The starting design was a 69-residue minibinder that laid two helices against its target, a DUF4844 domain-containing protein from Hymenobacter. All structures and binding outcomes here were computed, and none came from an experiment.

Target sequence: MNGLIHKLEAYKSRDNFPVKEWANRGLMPSDDDIRQGMNLAVSEFADFLIAQISDGTIEPVDLQDKVQEYFDERDNYDFDTEEREYIVDVQCELVQLVGVNCGDLLF

Starting binder sequence: MTLEEMKAEIDVVQDALFKELMSLKRRLAQGRLSGEEEREAEERIAEIKVLMPIYKVKRKDVLERLAAR

Predicted starting complex, target first:
């Protein structure tokens, strides 16, 4: 539990969208303020996951459903399609840590 | 049309493009498509990838005009 929460918290304290990585994706980097917002979106998702697993009573299948609910309820209009796809790629890294199958999620 | 209305229309198109893109990528990854269905999905992804930077530019222009008010 503590090791898992530590791994999730690491995503809150790093740059998940470093300028140099955008070229590897065939993209021009978004502006600094936009990339800061993208990192905030990852941090908010990490906090959501930490809250779910810290409950101690949530079953794995219930976690999958809660993650799907999170995505169903979010407004994506702060980011364009390229930014949204990149954010989802990082969010998929996070859900794999907690045993959620990203391939079963609907975005 | 107001800048707010223009942004709303762009957001709708971008959301639709994103959702279709993610659906196509998921279906390809699941490995259940025929060879023809895979080709059609890949062609549609390529079309979406052409549209994405076009709408990125449109959105950026509208946002800059909104910020200038």
């Amino acid at each position: 539990m503590n090791g898992l929460i530590h791994k999730l918290e690491a995503y809150k304290s790093r740059d998940n969208f470093p300028v140099k990585e955008w070229a590897n994706r065939g993209l021009m980097p978004s502006d600094d303020d936009i990339r800061q917002g993208m990192n905030l979106a990852v941090s908010e998702f990490a906090d959501f996951l930490i809250a779910q697993i810290s409950d101690g009573t949530i079953e794995p299948v219930d976690l999958q459903d809660k993650v799907q609910e999170y995505f169903d309820e979010r407004d994506n209009y702060d980011f364009d399609t390229e930014e949204r796809e990149y954010i989802v790629d990082v969010q998929c890294e996070l859900v794999q840590l907690v045993g959620v199958n990203c391939g079963d999620l609907l975005f | 049309m107001t800048l707010e209305e223009m942004k709303a229309e762009i957001d709708v198109v971008q959301d639709a493009l994103f959702k279709e893109l993610m659906s196509l990528k998921r279906r390809l990854a699941q490995g259940r498509l025929s060879g023809e269905e895979e080709r059609e999905a890949e062609e549609r992804i390529a079309e979406i990838k052409v549209l994405m930077p076009i709408y990125k530019v449109k959105r950026k222009d509208v946002l800059e005009r909104l910020a200038a008010r």

On the binder's first helix, F18 and M22 packed against the target's V88 and F107. Binder K25 and, from the second helix, K49 formed salt bridges with target E85, while binder K56 and R59 met an acidic stretch running from target D78 to E83. Each mutant was built from, and compared with, the best design up to that point, called the parent sequence.

## Mutant 1: position 59

Introduced into the binder, R to Q at position 59 severely compromised predicted affinity. R59, on the second helix, had hydrogen-bonded to the backbone of target Y77 and D78 and packed against F79 and D80. The mutant could not be placed reliably on the target. Glutamine is shorter and uncharged, so it may have lacked the reach and attraction this acidic loop called for.

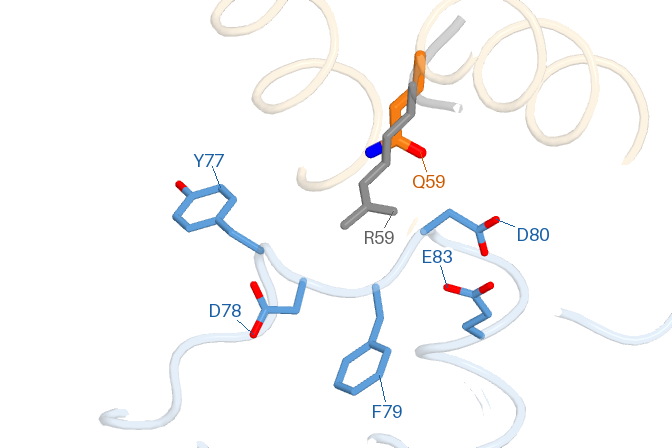
R to Q at binder position 59, with the old side chain gray, the new one orange, and target Y77, D78, F79, D80 and E83 blue. Dashes in these pictures mark polar contacts in a single prediction; the text follows the consensus of the predictions, so the two can differ.

## Mutant 2: positions 17, 18, 26 and 59

With L to F at position 17, F to D at 18, R to I at 26 and R to K at 59, predicted binding was far worse than the parent sequence's. No dependable complex emerged. Aspartate put a charge where F18 had rested against hydrophobic target V88 and F107, a plausible cost, but its effect could not be separated from the others.

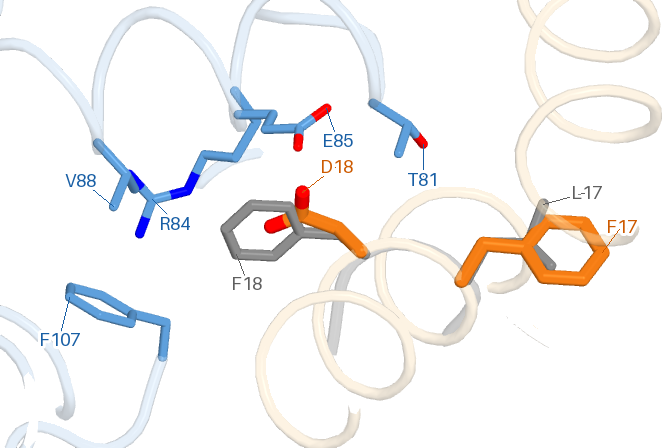
F to D at 18 and L to F at 17, overlaid on the parent's pose near target T81, R84, V88 and F107.

## Mutant 3: position 52

The mutant with M to E at position 52 was predicted to be about as strong a binder as the parent sequence, which was retained. Glutamate kept methionine's packing against target T81 and E82 but brought negative charge near E82 and E85. Binder K56 also lost its hydrogen bond to target S30 and its packing on D80. Neither drawback carried an evident cost.

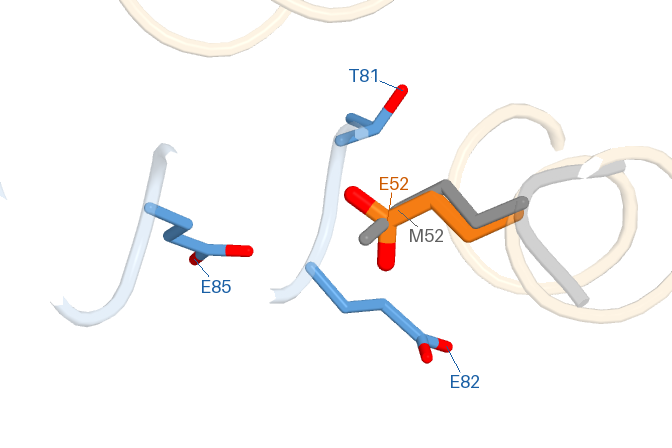
M to E at 52, beside target T81, E82 and E85.

## Mutant 4: position 7

K to E at position 7 made a much worse predicted binder. K7, early in the first helix, had only grazed target Y77, yet the mutant's placement became uncertain. So faint a contact did not explain this, although reversing the charge may have weakened attraction to the acidic target surface.

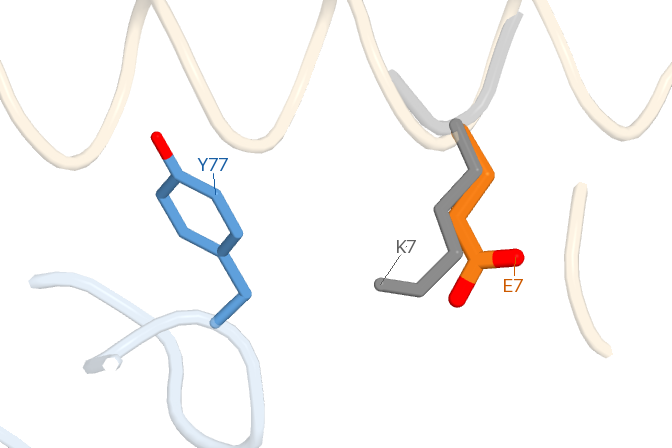
K to E at 7, overlaid on the parent's pose near target Y77.

## Mutant 5: position 59

With R to H at position 59, the binder was expected to hold the target far less tightly, and no trustworthy arrangement was found. Histidine is short and mostly neutral, and probably could not reproduce arginine's hydrogen bonds to the backbone of target Y77 and D78.

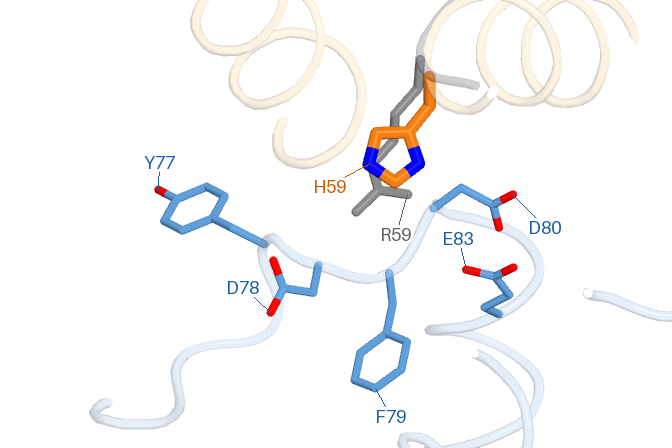
R to H at 59, beside target Y77, D78, F79 and D80.

## Mutant 6: position 18

Replacing F with Y at position 18 sharply weakened predicted binding. Tyrosine still packed against target T81, R84 and F107 and gained a hydrogen bond to R74, but lost contact with V88. Accommodating the hydroxyl may have drawn the ring out of its hydrophobic seat.

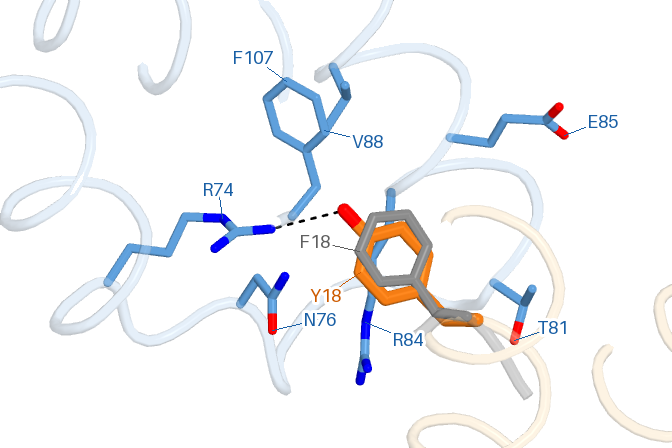
F to Y at 18, among target R74, T81, R84, V88 and F107.

## Mutant 7: positions 11, 14, 18 and 56

Together, D to S at position 11, Q to E at 14, F to A at 18 and K to Q at 56 greatly reduced predicted affinity. The complex was too uncertain to read. The replacements removed the F18 ring, set a negative charge where Q14 had touched target D80, and took away the charge behind K56's salt bridges to target D80, E82 and E83. Any of these could have contributed.

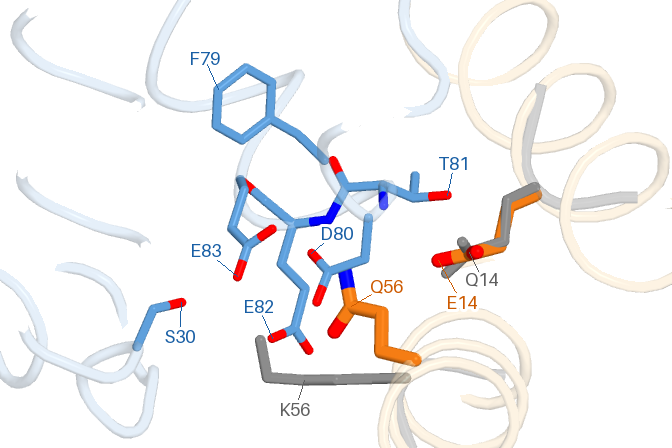
K to Q at 56 and Q to E at 14, overlaid on the parent's pose near target S30, D80, T81, E82 and E83.

## Mutant 8: position 26

R to N at position 26 came out better in predicted binding, and this mutant became the parent sequence. Arginine, late in the first helix, had packed against target G103 and L106. Asparagine kept the G103 contact and hydrogen-bonded to the backbone of L105. Binder Q30 gained a hydrogen bond to the target G103 backbone, though binder K56 lost its bond to S30. A compact amide seemed to suit this exposed stretch of backbone.

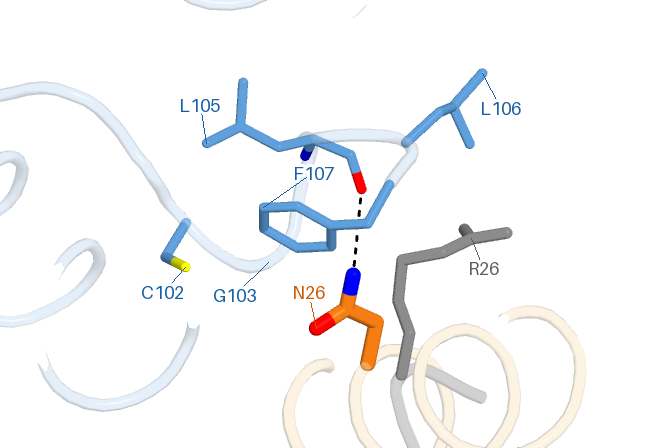
R to N at 26, beside target G103, L105 and L106.

## Mutant 9: position 59

Built on the new parent sequence, the mutant with R to Y at position 59 was by far the weaker predicted binder. Arginine's hydrogen bond to the target Y77 backbone disappeared, tyrosine found no lasting contact, and binder K56 lost its salt bridge to target E83. Bulk was apparently no substitute for a flexible, charged hydrogen-bond donor.

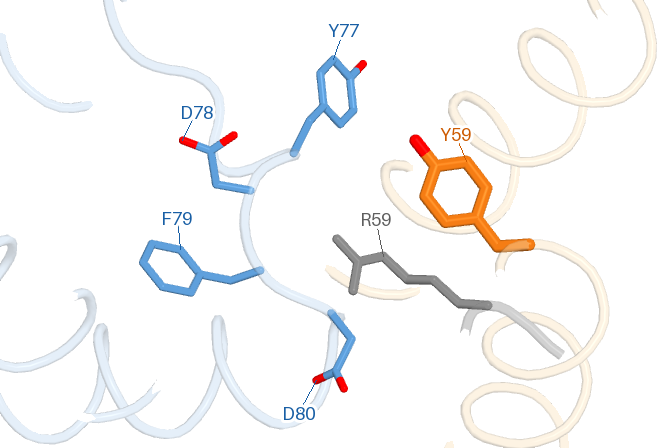
R to Y at 59, beside target Y77, D78, F79 and D80.

## Mutant 10: position 7

Tried now alongside N26, K to E at position 7 gave a much poorer binder in the prediction. The faint contact with target Y77 vanished, as did the salt bridge from binder K56 to target E83. Unfavorable overall charge would fit both results at this position, though direct contacts explained little.

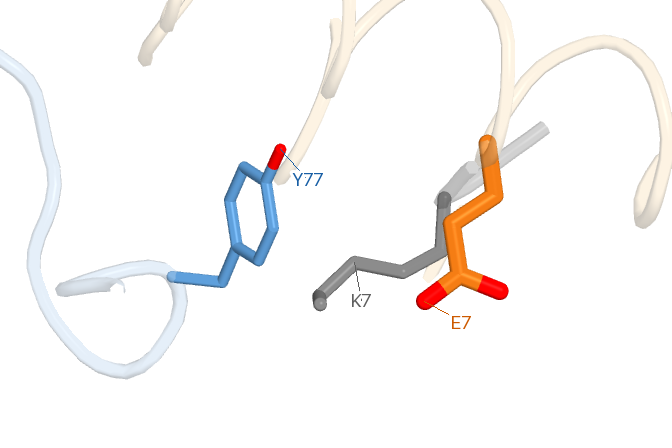
K to E at 7, near target Y77.

## Mutant 11: position 18

With F to Y at position 18 in the N26 background, modelled binding was far looser. Phenylalanine had packed against target R84, V88 and F107, whereas this mutant had no reliable placement. The site again seemed to reject a polar tip on the ring.

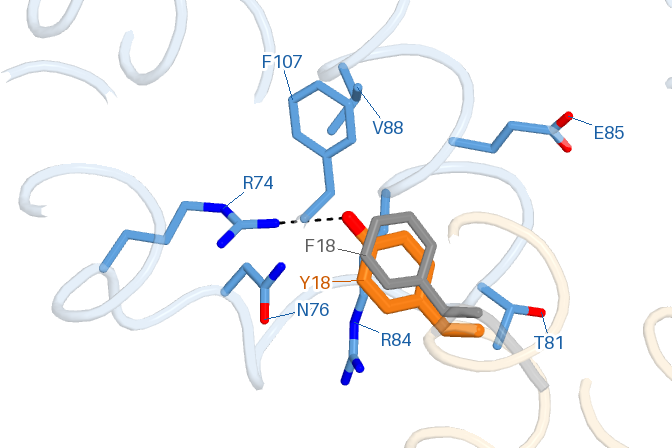
F to Y at 18, among target R74, R84, V88 and F107.

## Mutant 12: position 53

Replacing P with I at position 53 weakened predicted binding. Both side chains merely brushed target E82, but binder K56 lost its packing on target D80 and its salt bridge to E83. Removing proline may have reshaped the second helix and shifted that lysine.

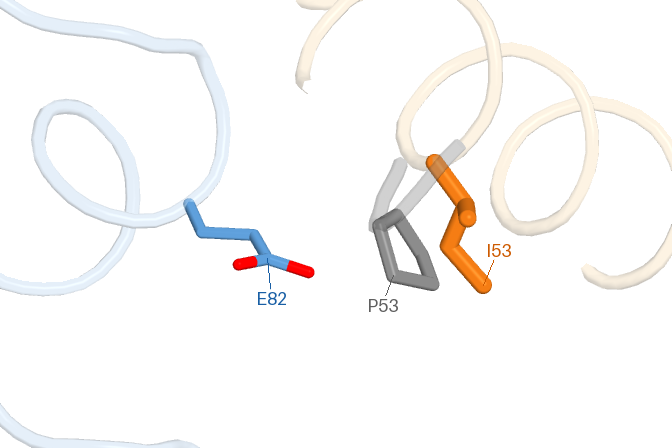
P to I at 53, near target E82.

## Mutant 13: position 52

Introducing M to N at position 52 badly compromised computed affinity. Asparagine still packed against target T81 and E82, binder M22 gained contact with target E85, and binder K56 stopped packing on D80. That last loss had also accompanied the tolerated glutamate, so the contacts did not explain the drop. Asparagine's poor helix propensity might have mattered.

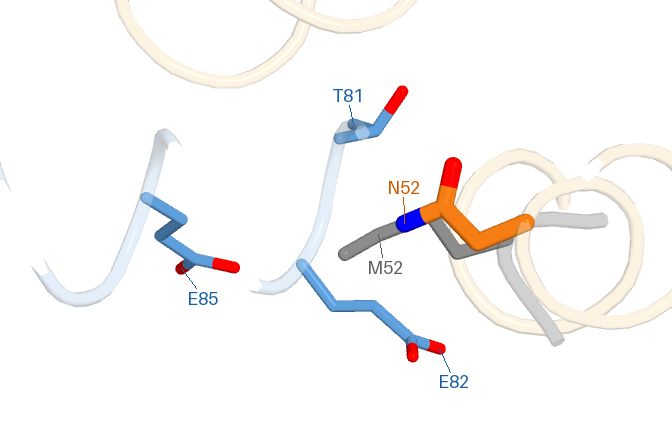
M to N at 52, beside target T81, E82 and E85.

## Mutant 14: positions 18, 52, 59 and 60

Combining F to I at position 18, M to E at 52, R to V at 59 and K to R at 60 was predicted to be far worse, and yielded no credible complex. E52 had been tolerated in the starting design, and K60 had no regular contact with the target. Suspicion therefore fell on losing F18's packing and R59's backbone hydrogen bond, though neither was isolated here.

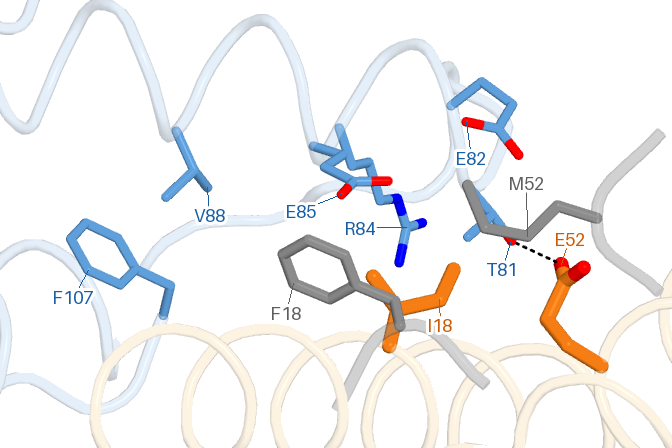
F to I at 18 and M to E at 52, among target T81, E82, R84, V88 and F107.

## Mutant 15: position 25

The mutant with K to R at position 25 was the stronger predicted binder and became the parent sequence. Arginine preserved lysine's salt bridges to target E85 and D89 and added packing against E85. Its broad, flat guanidinium group probably fitted these carboxylates, on neighboring helical turns, more closely.

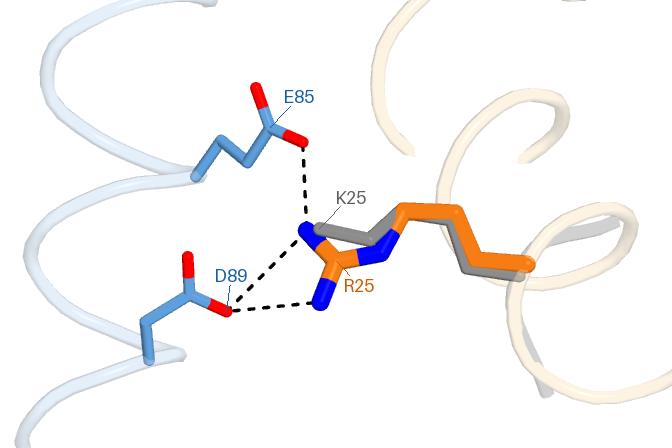
K to R at binder position 25, beside target E85 and D89.

## Mutant 16: positions 12, 30, 49 and 52

V to E at position 12, Q to K at 30, K to R at 49 and M to A at 52 together made a better predicted binder, and all were carried forward. Binder K30 formed a salt bridge with target D104 in place of glutamine's hydrogen bond to the G103 backbone. Binder R49 kept the bridge to target E85, and A52 still packed against target T81 and E82. Position 12 stayed clear of the target, while binder K56 lost its bridge to E83. The new charge pair may have helped, but no replacement could be credited alone.

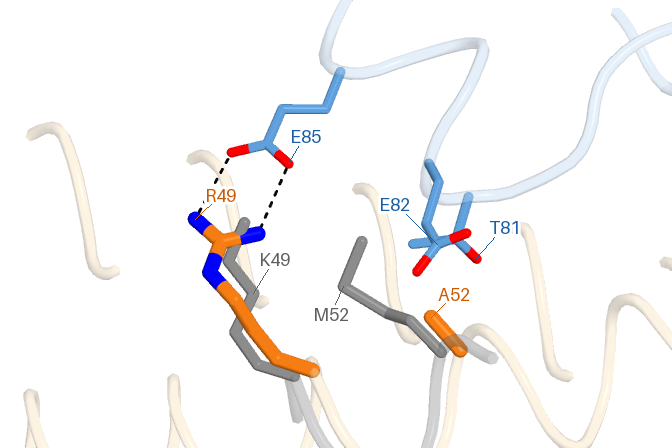
M to A at 52 and K to R at 49, beside target T81, E82 and E85.

## Mutant 17: positions 14, 17, 18 and 19

With Q to I at position 14, L to F at 17, F to Q at 18 and K to E at 19, the binder was expected to bind much less tightly. Its position on the target was unresolved. In the parent sequence, Q14 had hydrogen-bonded to target T81 through a backbone contact, and both F18 and K19 had packed against target F107. Disturbing this cluster plausibly undid the fit, but blame could not be apportioned.

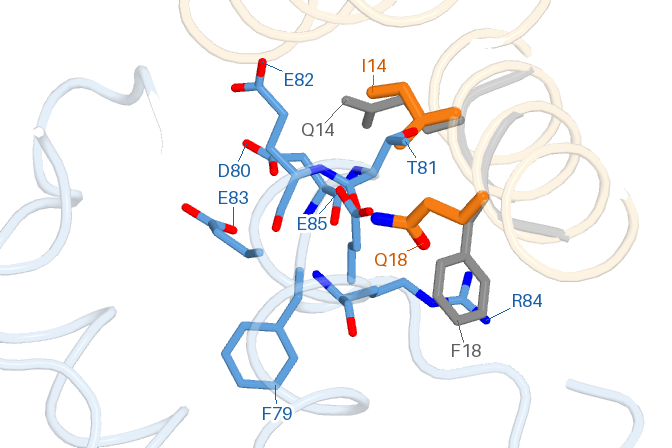
F to Q at 18 and Q to I at 14, overlaid on the parent's pose near target D80, T81, R84 and E85.

## The final design and the target's preferences

Mutant 16 was the best overall, with a confidently modelled interface and far better predicted binding than the start. It carried E12, R25, N26, K30, R49 and A52.

Final binder sequence: MTLEEMKAEIDEVQDALFKELMSLRNRLAKGRLSGEEEREAEERIAEIRVLAPIYKVKRKDVLERLAAR

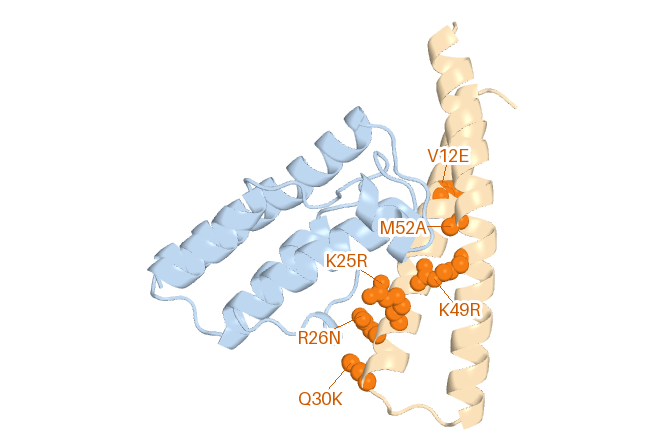
The final complex, with the target pale blue, the binder pale orange and side chains that differ from the start as orange spheres.

The predictions favored a hydrophobic core flanked by positive charge. Binder F18 and M22 covered target V88 and F107, and position 18 preferred phenylalanine even to tyrosine. Around them, binder R25 paired with target E85 and D89, R49 with E85, K30 with D104, and K56 with D80 and E82. Polar side chains read the target's backbone: position 59 favored a long, charged arginine toward Y77 and D78, and position 26 a compact asparagine near G103. Binder Q14 and D15 added contacts with target D80, T81, Y77 and R84.

The predictions argued against replacing the binder's F18 or R59, and against glutamate at 7, asparagine at 52 or isoleucine at 53. Position 52 otherwise accepted methionine, glutamate and, in combination, alanine.